User: What surface does this 64-residue minibinder cover? Its target is a transposase putative helix-turn-helix domain-containing protein from Candidatus Marsarchaeota.

Target: MRVRAYRFRAYCSNTTARVLETQLEAACKLYNTLLHAEQEEYEENKHTMNKTELRQLALDLRKQNPEFQVLHSQVAQQVADRFYQARQRFFEGLANKPKKKKPHKFLSLVYPQSGWRLSDTREVGLGKNKKKKARLYLSKIGFFTLVIHRVFPESQVSQVCVKLDPSGRIHVIFLVEEAETLGQSSEEPKKAVGVDLGITRLATLSFGWALLGKP

Starting binder: SDDRYPDTPEGRRERERFLRDLREALNAKITDFLDNMDEGPTEEDGDEEERQLNEFIDDWMARH

Here is the predicted structure of the unmutated complex.
């Protein structure tokens, strides 16, 4: 089992960049709303919300508030995780008590499980100016072009983080959970498994494996 | 093919918990970088970020 982070420069249209900024503002406000609600719950009921309760509260707030509905549901849950981790570090004596975040200090969104689509890496350009690029779609934000400087296991990406630097640059961090150190571009094509090419053995194999594999 | 966790129901649950805990710790590390960046990053800051994230992953994997 091997886990690696890969960081790439990302580019997008001005429209997509403005949507990203709106998403970051909504996430920051959600974080601050969770902070306030947790403080009130403790003051009124002497109850410290656990991670599951904070995630559910984030989803309930998203459901009830159009301002938070712009966020993907898993992004909203990760905002709750971010607050939970900040509070736990404080309980452990490793950090100060969590404070309200200012919008200019909330500069990343995490898609912890789903909500993205990554296209295959392709060469673009001419001659010695050839560059490898990939296209990333982030649900509720839009498309980003990534500059790919090295091979990575594109099919084994388990999480995506998008970051906006104070300088205005955008980066994407992939978390990759590698089963093996095998090939780089060997998985590149999506498999469109031909369920039936007139070969019984292929159909049997696809049927048995797919049904047992992953829900 | 390191078999830190056996392919049993218990082993699979422990592996999933381990990866979840790692992802949560890594996400805290990512956001910690941003909270401490009041000045604009340089290009070197970007390369250093990836290196530090992978160093954090390696250290976490070694401790757990």
């Amino acid at each position: 089992m091997r886990v690696r982070a890969y960081r790439f420069r990302a580019y997008c249209s001005n429209t997509t960049a403005r949507v990203l900024e709106t998403q970051l503002e909504a996430a920051c406000k959600l974080y601050n709303t969770l902070l306030h609600a947790e403080q009130e719950e403790y003051e009124e009921n002497k109850h410290t919300m656990n991670k599951t309760e904070l995630r559910q509260l984030a989803l309930d707030l998203r459901k009830q508030n159009p301002e938070f509905q712009v966020l993907h549901s898993q992004v909203a849950q990760q905002v709750a995780d971010r607050f939970y981790q900040a509070r736990q570090r404080f309980f452990e004596g490793l950090a100060n008590k969590p404070k309200k975040k200012k919008p200019h200090k909330f500069l990343s969104l995490v898609y912890p499980q789903s909500g993205w689509r990554l296209s295959d890496t392709r060469e673009v350009g001419l001659g010695k100016n050839k560059k490898k690029k990939a296209r990333l779609y982030l649900s509720k934000i839009g498309f980003f072009t990534l500059v790919i400087h090295r091979v990575f296991p594109e099919s084994q990406v388990s999480q995506v983080c998008v970051k906006l630097d104070p300088s205005g640059r955008i980066h994407v961090i992939f978390l990759v959970e590698e089963a093996e150190t095998l090939g780089q571009s060997s998985e590149e094509p999506k498999k469109a498994v031909g369920v039936d090419l007139g070969i019984t053995r292929l159909a049997t194999l696809s049927f048995g494996w797919a049904l047992l594999g992953k829900p | 093919s390191d078999d830190r966790y056996p392919d049993t129901p218990e082993g699979r649950r422990e592996r999933e918990r381990f990866l979840r805990d790692l992802r949560e710790a890594l996400n805290a590390k990512i956001t910690d970088f941003l909270d401490n960046m009041d000045e604009g990053p340089t290009e070197e800051d970007g390369d250093e970020e990836e290196r530090q994230l992978n160093e954090f992953i390696d250290d976490w994997m070694a401790r757990h």

Model: Its two helices cover a face of the target's strands and reach neighboring loops and helices. The structures are predicted, and every binding outcome is computed from them rather than measured.

User: Binder L34 rests against target L107, S108 and K163. Is L34D expected to enhance or reduce affinity?

Model: It is expected to enhance it greatly. The pose shifts, and aspartate keeps touching target L107 while hydrogen-bonding to S108 and forming a salt bridge with K163. Satisfying these polar partners probably explains the gain. This variant becomes the baseline.

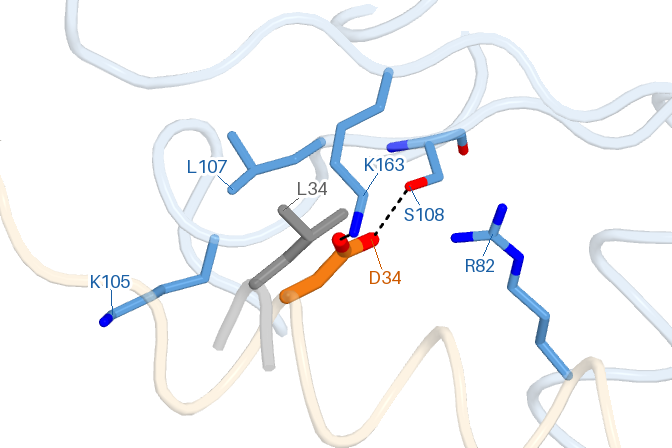
L34D is shown with the old side chain gray, the new one orange, and target R82, K105, L107, S108 and K163 blue. The close-ups each come from a single predicted structure, whose polar contacts are dashed; a bond that most other predictions lack is treated as absent in the text.

User: Binder E50 contacts target Y6, R7 and R150, while F56 and H64 lack steady partners. Are E50D, F56L and H64T together bad news?

Model: Yes, predicted binding suffers badly. The pose moves, and D50 keeps the salt bridge to target R150 but loses Y6 and the hydrogen bond to R7's backbone. Shorter reach may contribute, though the three mutations aren't separated here.

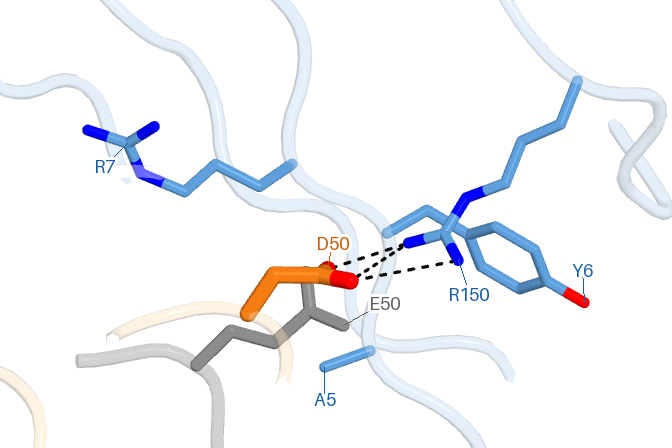
E50D is shown with target A5, Y6, R7 and R150.

User: Binder T31 grazes target R82 and K101. If we make T31A, do we lose affinity?

Model: No, we gain it in the prediction. Alanine packs against target R82, which also pairs with binder D34, perhaps because the smaller side chain leaves it room. T31A joins the baseline.

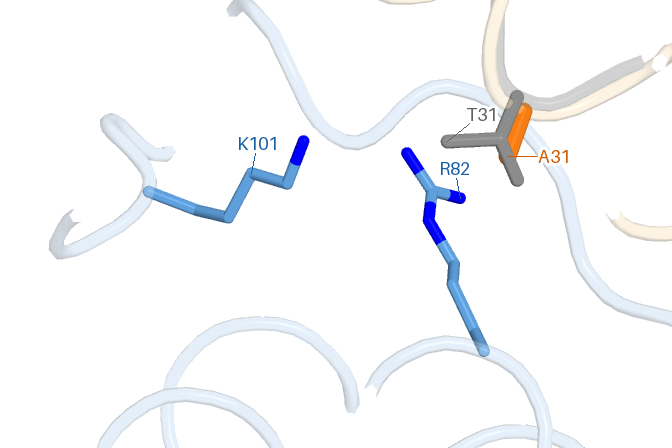
T31A is shown with target R82 and K101.

User: Binder Y5, in a loop, lies against target M1. How does Y5F compare with the baseline?

Model: It is predicted to bind about equally well. The ring still meets target M1, suggesting the hydroxyl adds little. The baseline keeps tyrosine.

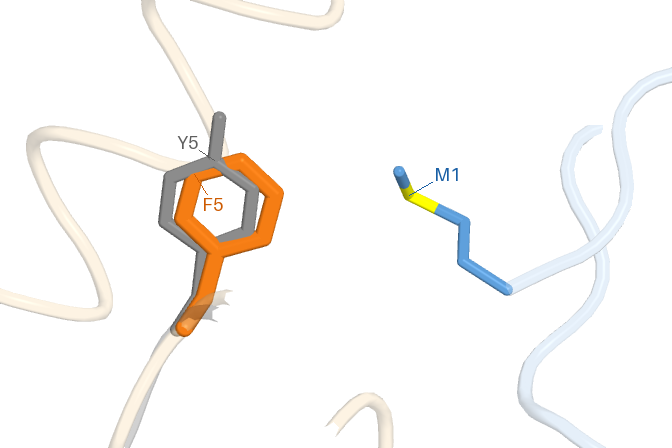
Y5F is shown with target M1.

User: Binder M37 touches target L107, K163, D165 and P166, G46 skims target R7, and E49 pairs with target K163. Does combining M37L, G46E and E49S weaken or strengthen binding?

Model: It weakens predicted binding. L37 retains only target L107 and P166, and S49 loses the salt bridge. E46 pairs with target R169 but approaches the like-charged D165. Any of these costs could be responsible.

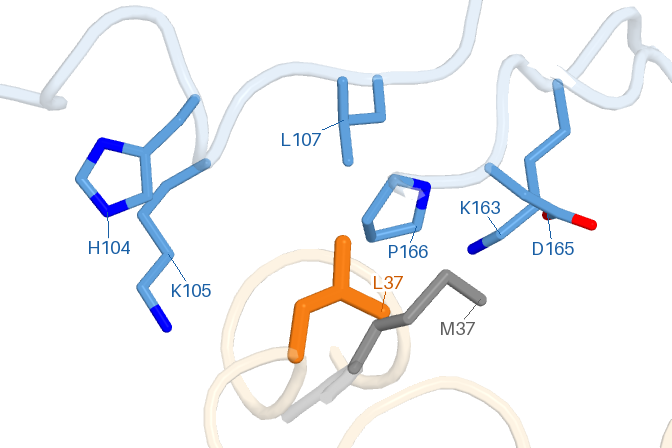
M37L is shown with target H104, K105, L107, K163, D165 and P166.

User: Binder E50, in helix 2, hydrogen-bonds to target R7's backbone. Would E50D alone raise or lower binding relative to the baseline?

Model: Lower it, the prediction says. Again the salt bridge to target R150 survives while the backbone bond and Y6 packing disappear. Glutamate's extra methylene apparently provides reach that charge alone cannot replace.

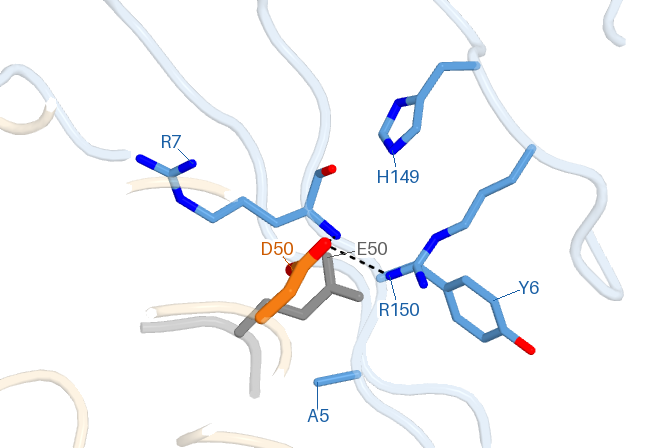
E50D is shown with target A5, Y6, R7, H149 and R150.

User: Binder L22, in helix 1, sits against target V3. Should L22P enhance or reduce affinity?

Model: It is expected to reduce it sharply. Proline still touches target V3, but the pose changes and binder Y5, R15 and F18 leave target M1. Lacking a backbone amide hydrogen, proline probably distorts the helix.

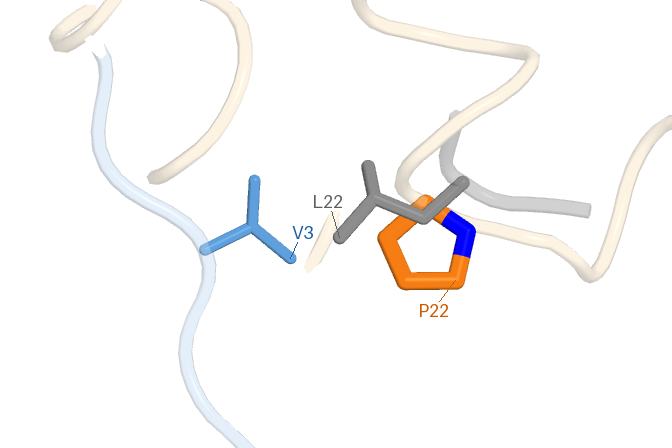
L22P is shown with target V3.

User: Binder loop residue E39 just brushes target P166 and S167. Is E39D bad news for binding?

Model: No, it is predicted to be neutral. Aspartate makes the same glancing contacts, so length seems unimportant here. The baseline stands.

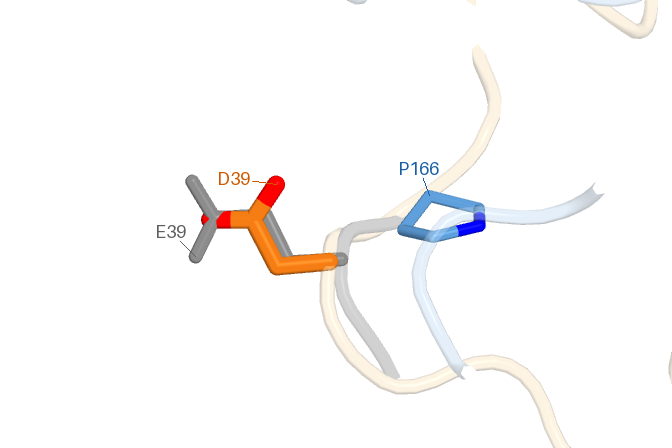
E39D is shown with target P166.

User: Binder L19 touches target M1 and E177, D34 bonds with target R82, S108 and K163, and D58 pairs with target R4. Do we lose affinity with L19M, D34F and D58G?

Model: Yes, predicted affinity falls steeply. M19 adds target V3, but F34 trades its polar bonds for packing, and G58 has no steady partner. The lost bonds are plausible causes, though no single mutation can be blamed.

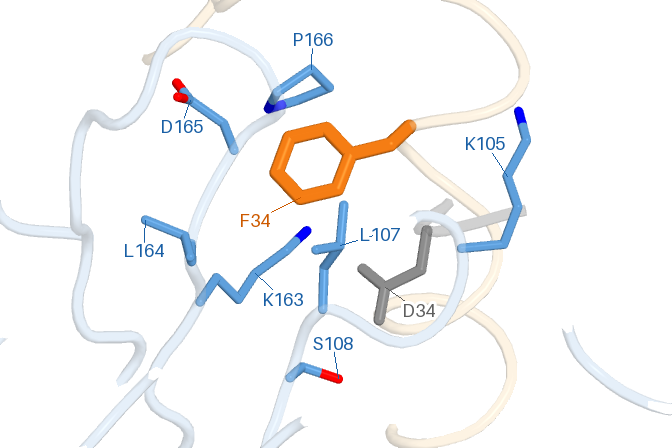
D34F is shown with target K105, L107, S108, K163, L164, D165 and P166.

User: Binder M61, late in helix 2, covers target M1 and V3. Describe how M61L binds compared with the baseline.

Model: Modelled binding is much the same. Leucine only skims both residues, so close packing here appears dispensable. Methionine stays.

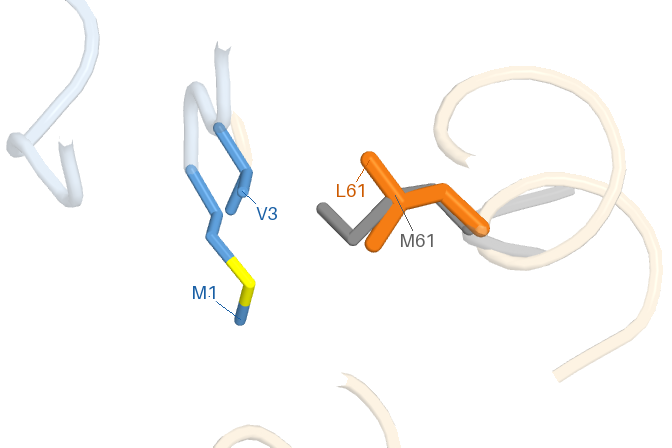
M61L is shown with target M1 and V3.

User: Binder A31 meets target R82, E49 pairs with target K163, and I57 lies on target V3 and R4. Do A31W, E49Q and I57W together weaken or strengthen binding?

Model: They weaken predicted binding severely. The binder cannot be placed reliably, so contacts offer no explanation. Two bulky tryptophans may crowd the interface, and the lost charge could also matter.

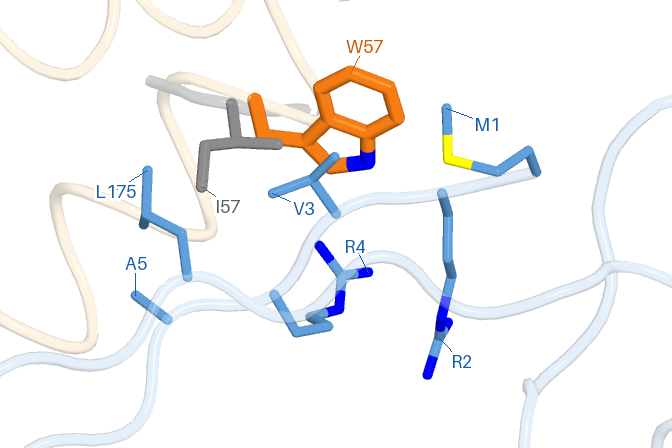
I57W is shown with target M1, R2, V3, R4, A5 and L175.

User: Binder L19 sits against target M1 and E177. Would L19E raise or lower binding?

Model: It is expected to lower it. Glutamate still touches target M1 but brings negative charge near E177, and binder Y5 and R15 lose their hold on target M1. Repulsion is a likely cause.

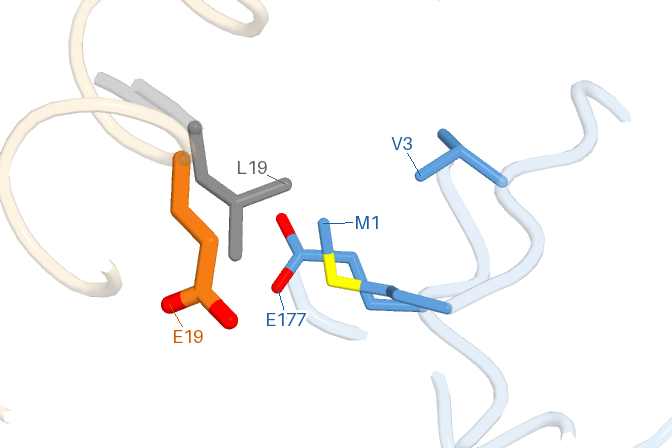
L19E is shown with target M1, V3 and E177.

User: Binder S1 has no lasting target contact. Is S1M expected to enhance or reduce affinity?

Model: It is expected to do neither. Methionine finds no steady partner either, which probably explains why. The baseline is unchanged.

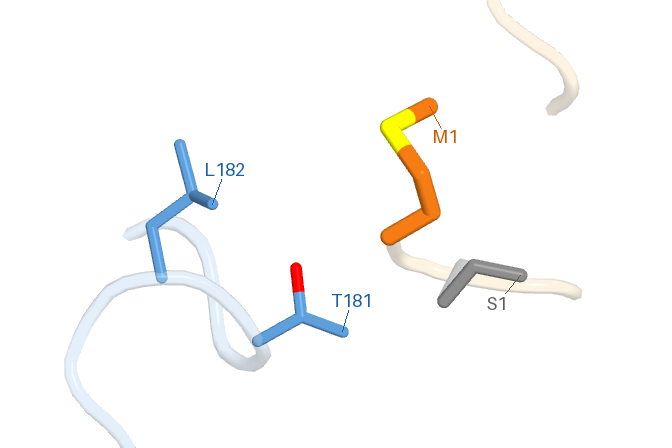
S1M is shown with target T181 and L182.

User: Binder E24 pairs with target K51 and R55 near D81, L26 touches target L175, and D38 grazes target P166. Are E24Q, L26V and D38P bad news?

Model: No, good news: predicted binding rises. Q24 hydrogen-bonds to target K51, while V26 and P38 keep their predecessors' contacts. Relieving repulsion from target D81 may outweigh the lost salt bridges, or proline may steady the loop. None is tested alone, and all three enter the baseline.

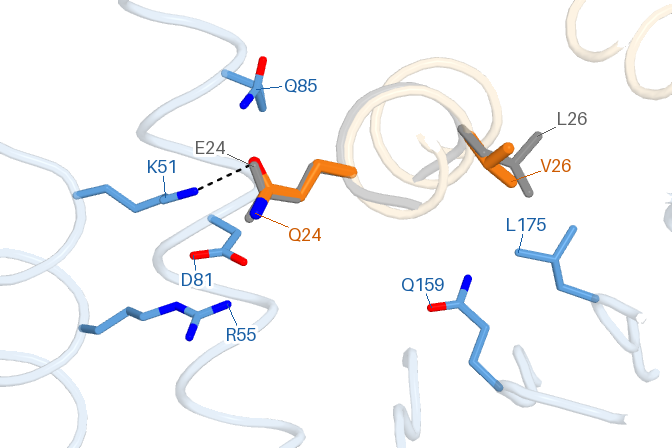
E24Q and L26V are shown with target K51, R55, D81, Q85, Q159 and L175.

User: Binder S1, P38 and G46 now lightly touch target T181, P166 and R7, respectively. Do we lose affinity with S1L, P38D and G46D?

Model: Yes, computed affinity falls. L1 brushes target E180, D38 pairs with target K105, and D46 pairs with target R7 and R169 but sits near D165. That repulsion, or losing the proline, might outweigh the new salt bridges.

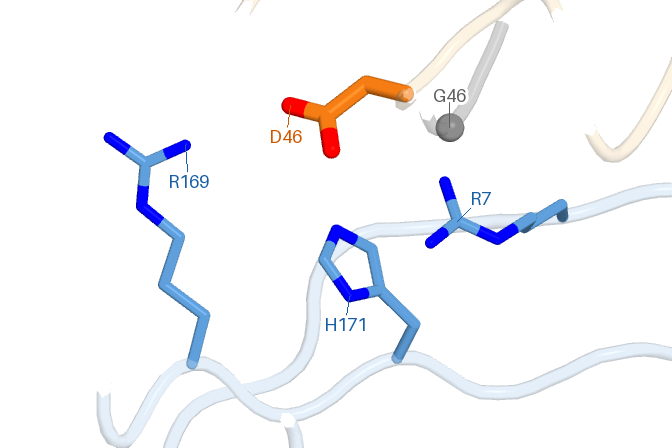
G46D is shown with target R7, R169 and H171.

User: Which variant ranks best overall?

Model: The one carrying E24Q, L26V, T31A, L34D and D38P, which is predicted to bind far better than the start.

Its sequence: SDDRYPDTPEGRRERERFLRDLRQAVNAKIADFDDNMPEGPTEEDGDEEERQLNEFIDDWMARH

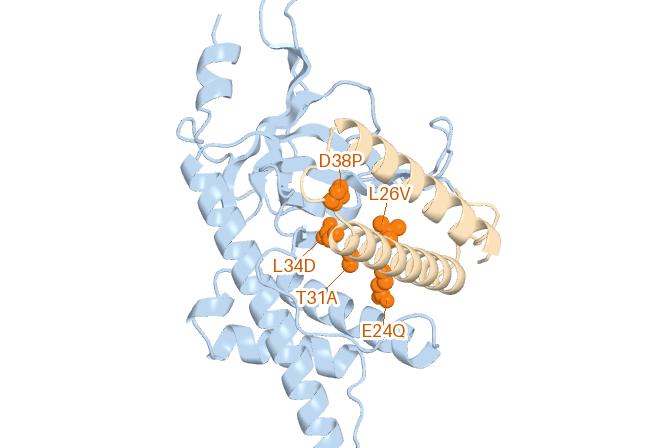
The final complex is shown with the target pale blue, the binder pale orange, and side chains that differ from the start as orange spheres.

User: What does this target want from a binder?

Model: The predictions most clearly favor aspartate at binder position 34, facing target R82, S108 and K163, and a small alanine at 31. They also prefer glutamate at 50, long enough to reach target R7's backbone. Q24, V26 and P38 are favored as a set. Nonpolar binder residues at 19, 22, 53 and 57 cover the target's N-terminal stretch, while positions 1, 5, 39 and 61 tolerate the substitutions tried.

The predictions argue against proline at binder position 22 and negative charge at 19, beside target E177. With less certainty, since the evidence comes from combined mutations, they also disfavor acids at 46 and large aromatics at 31, 34 and 57.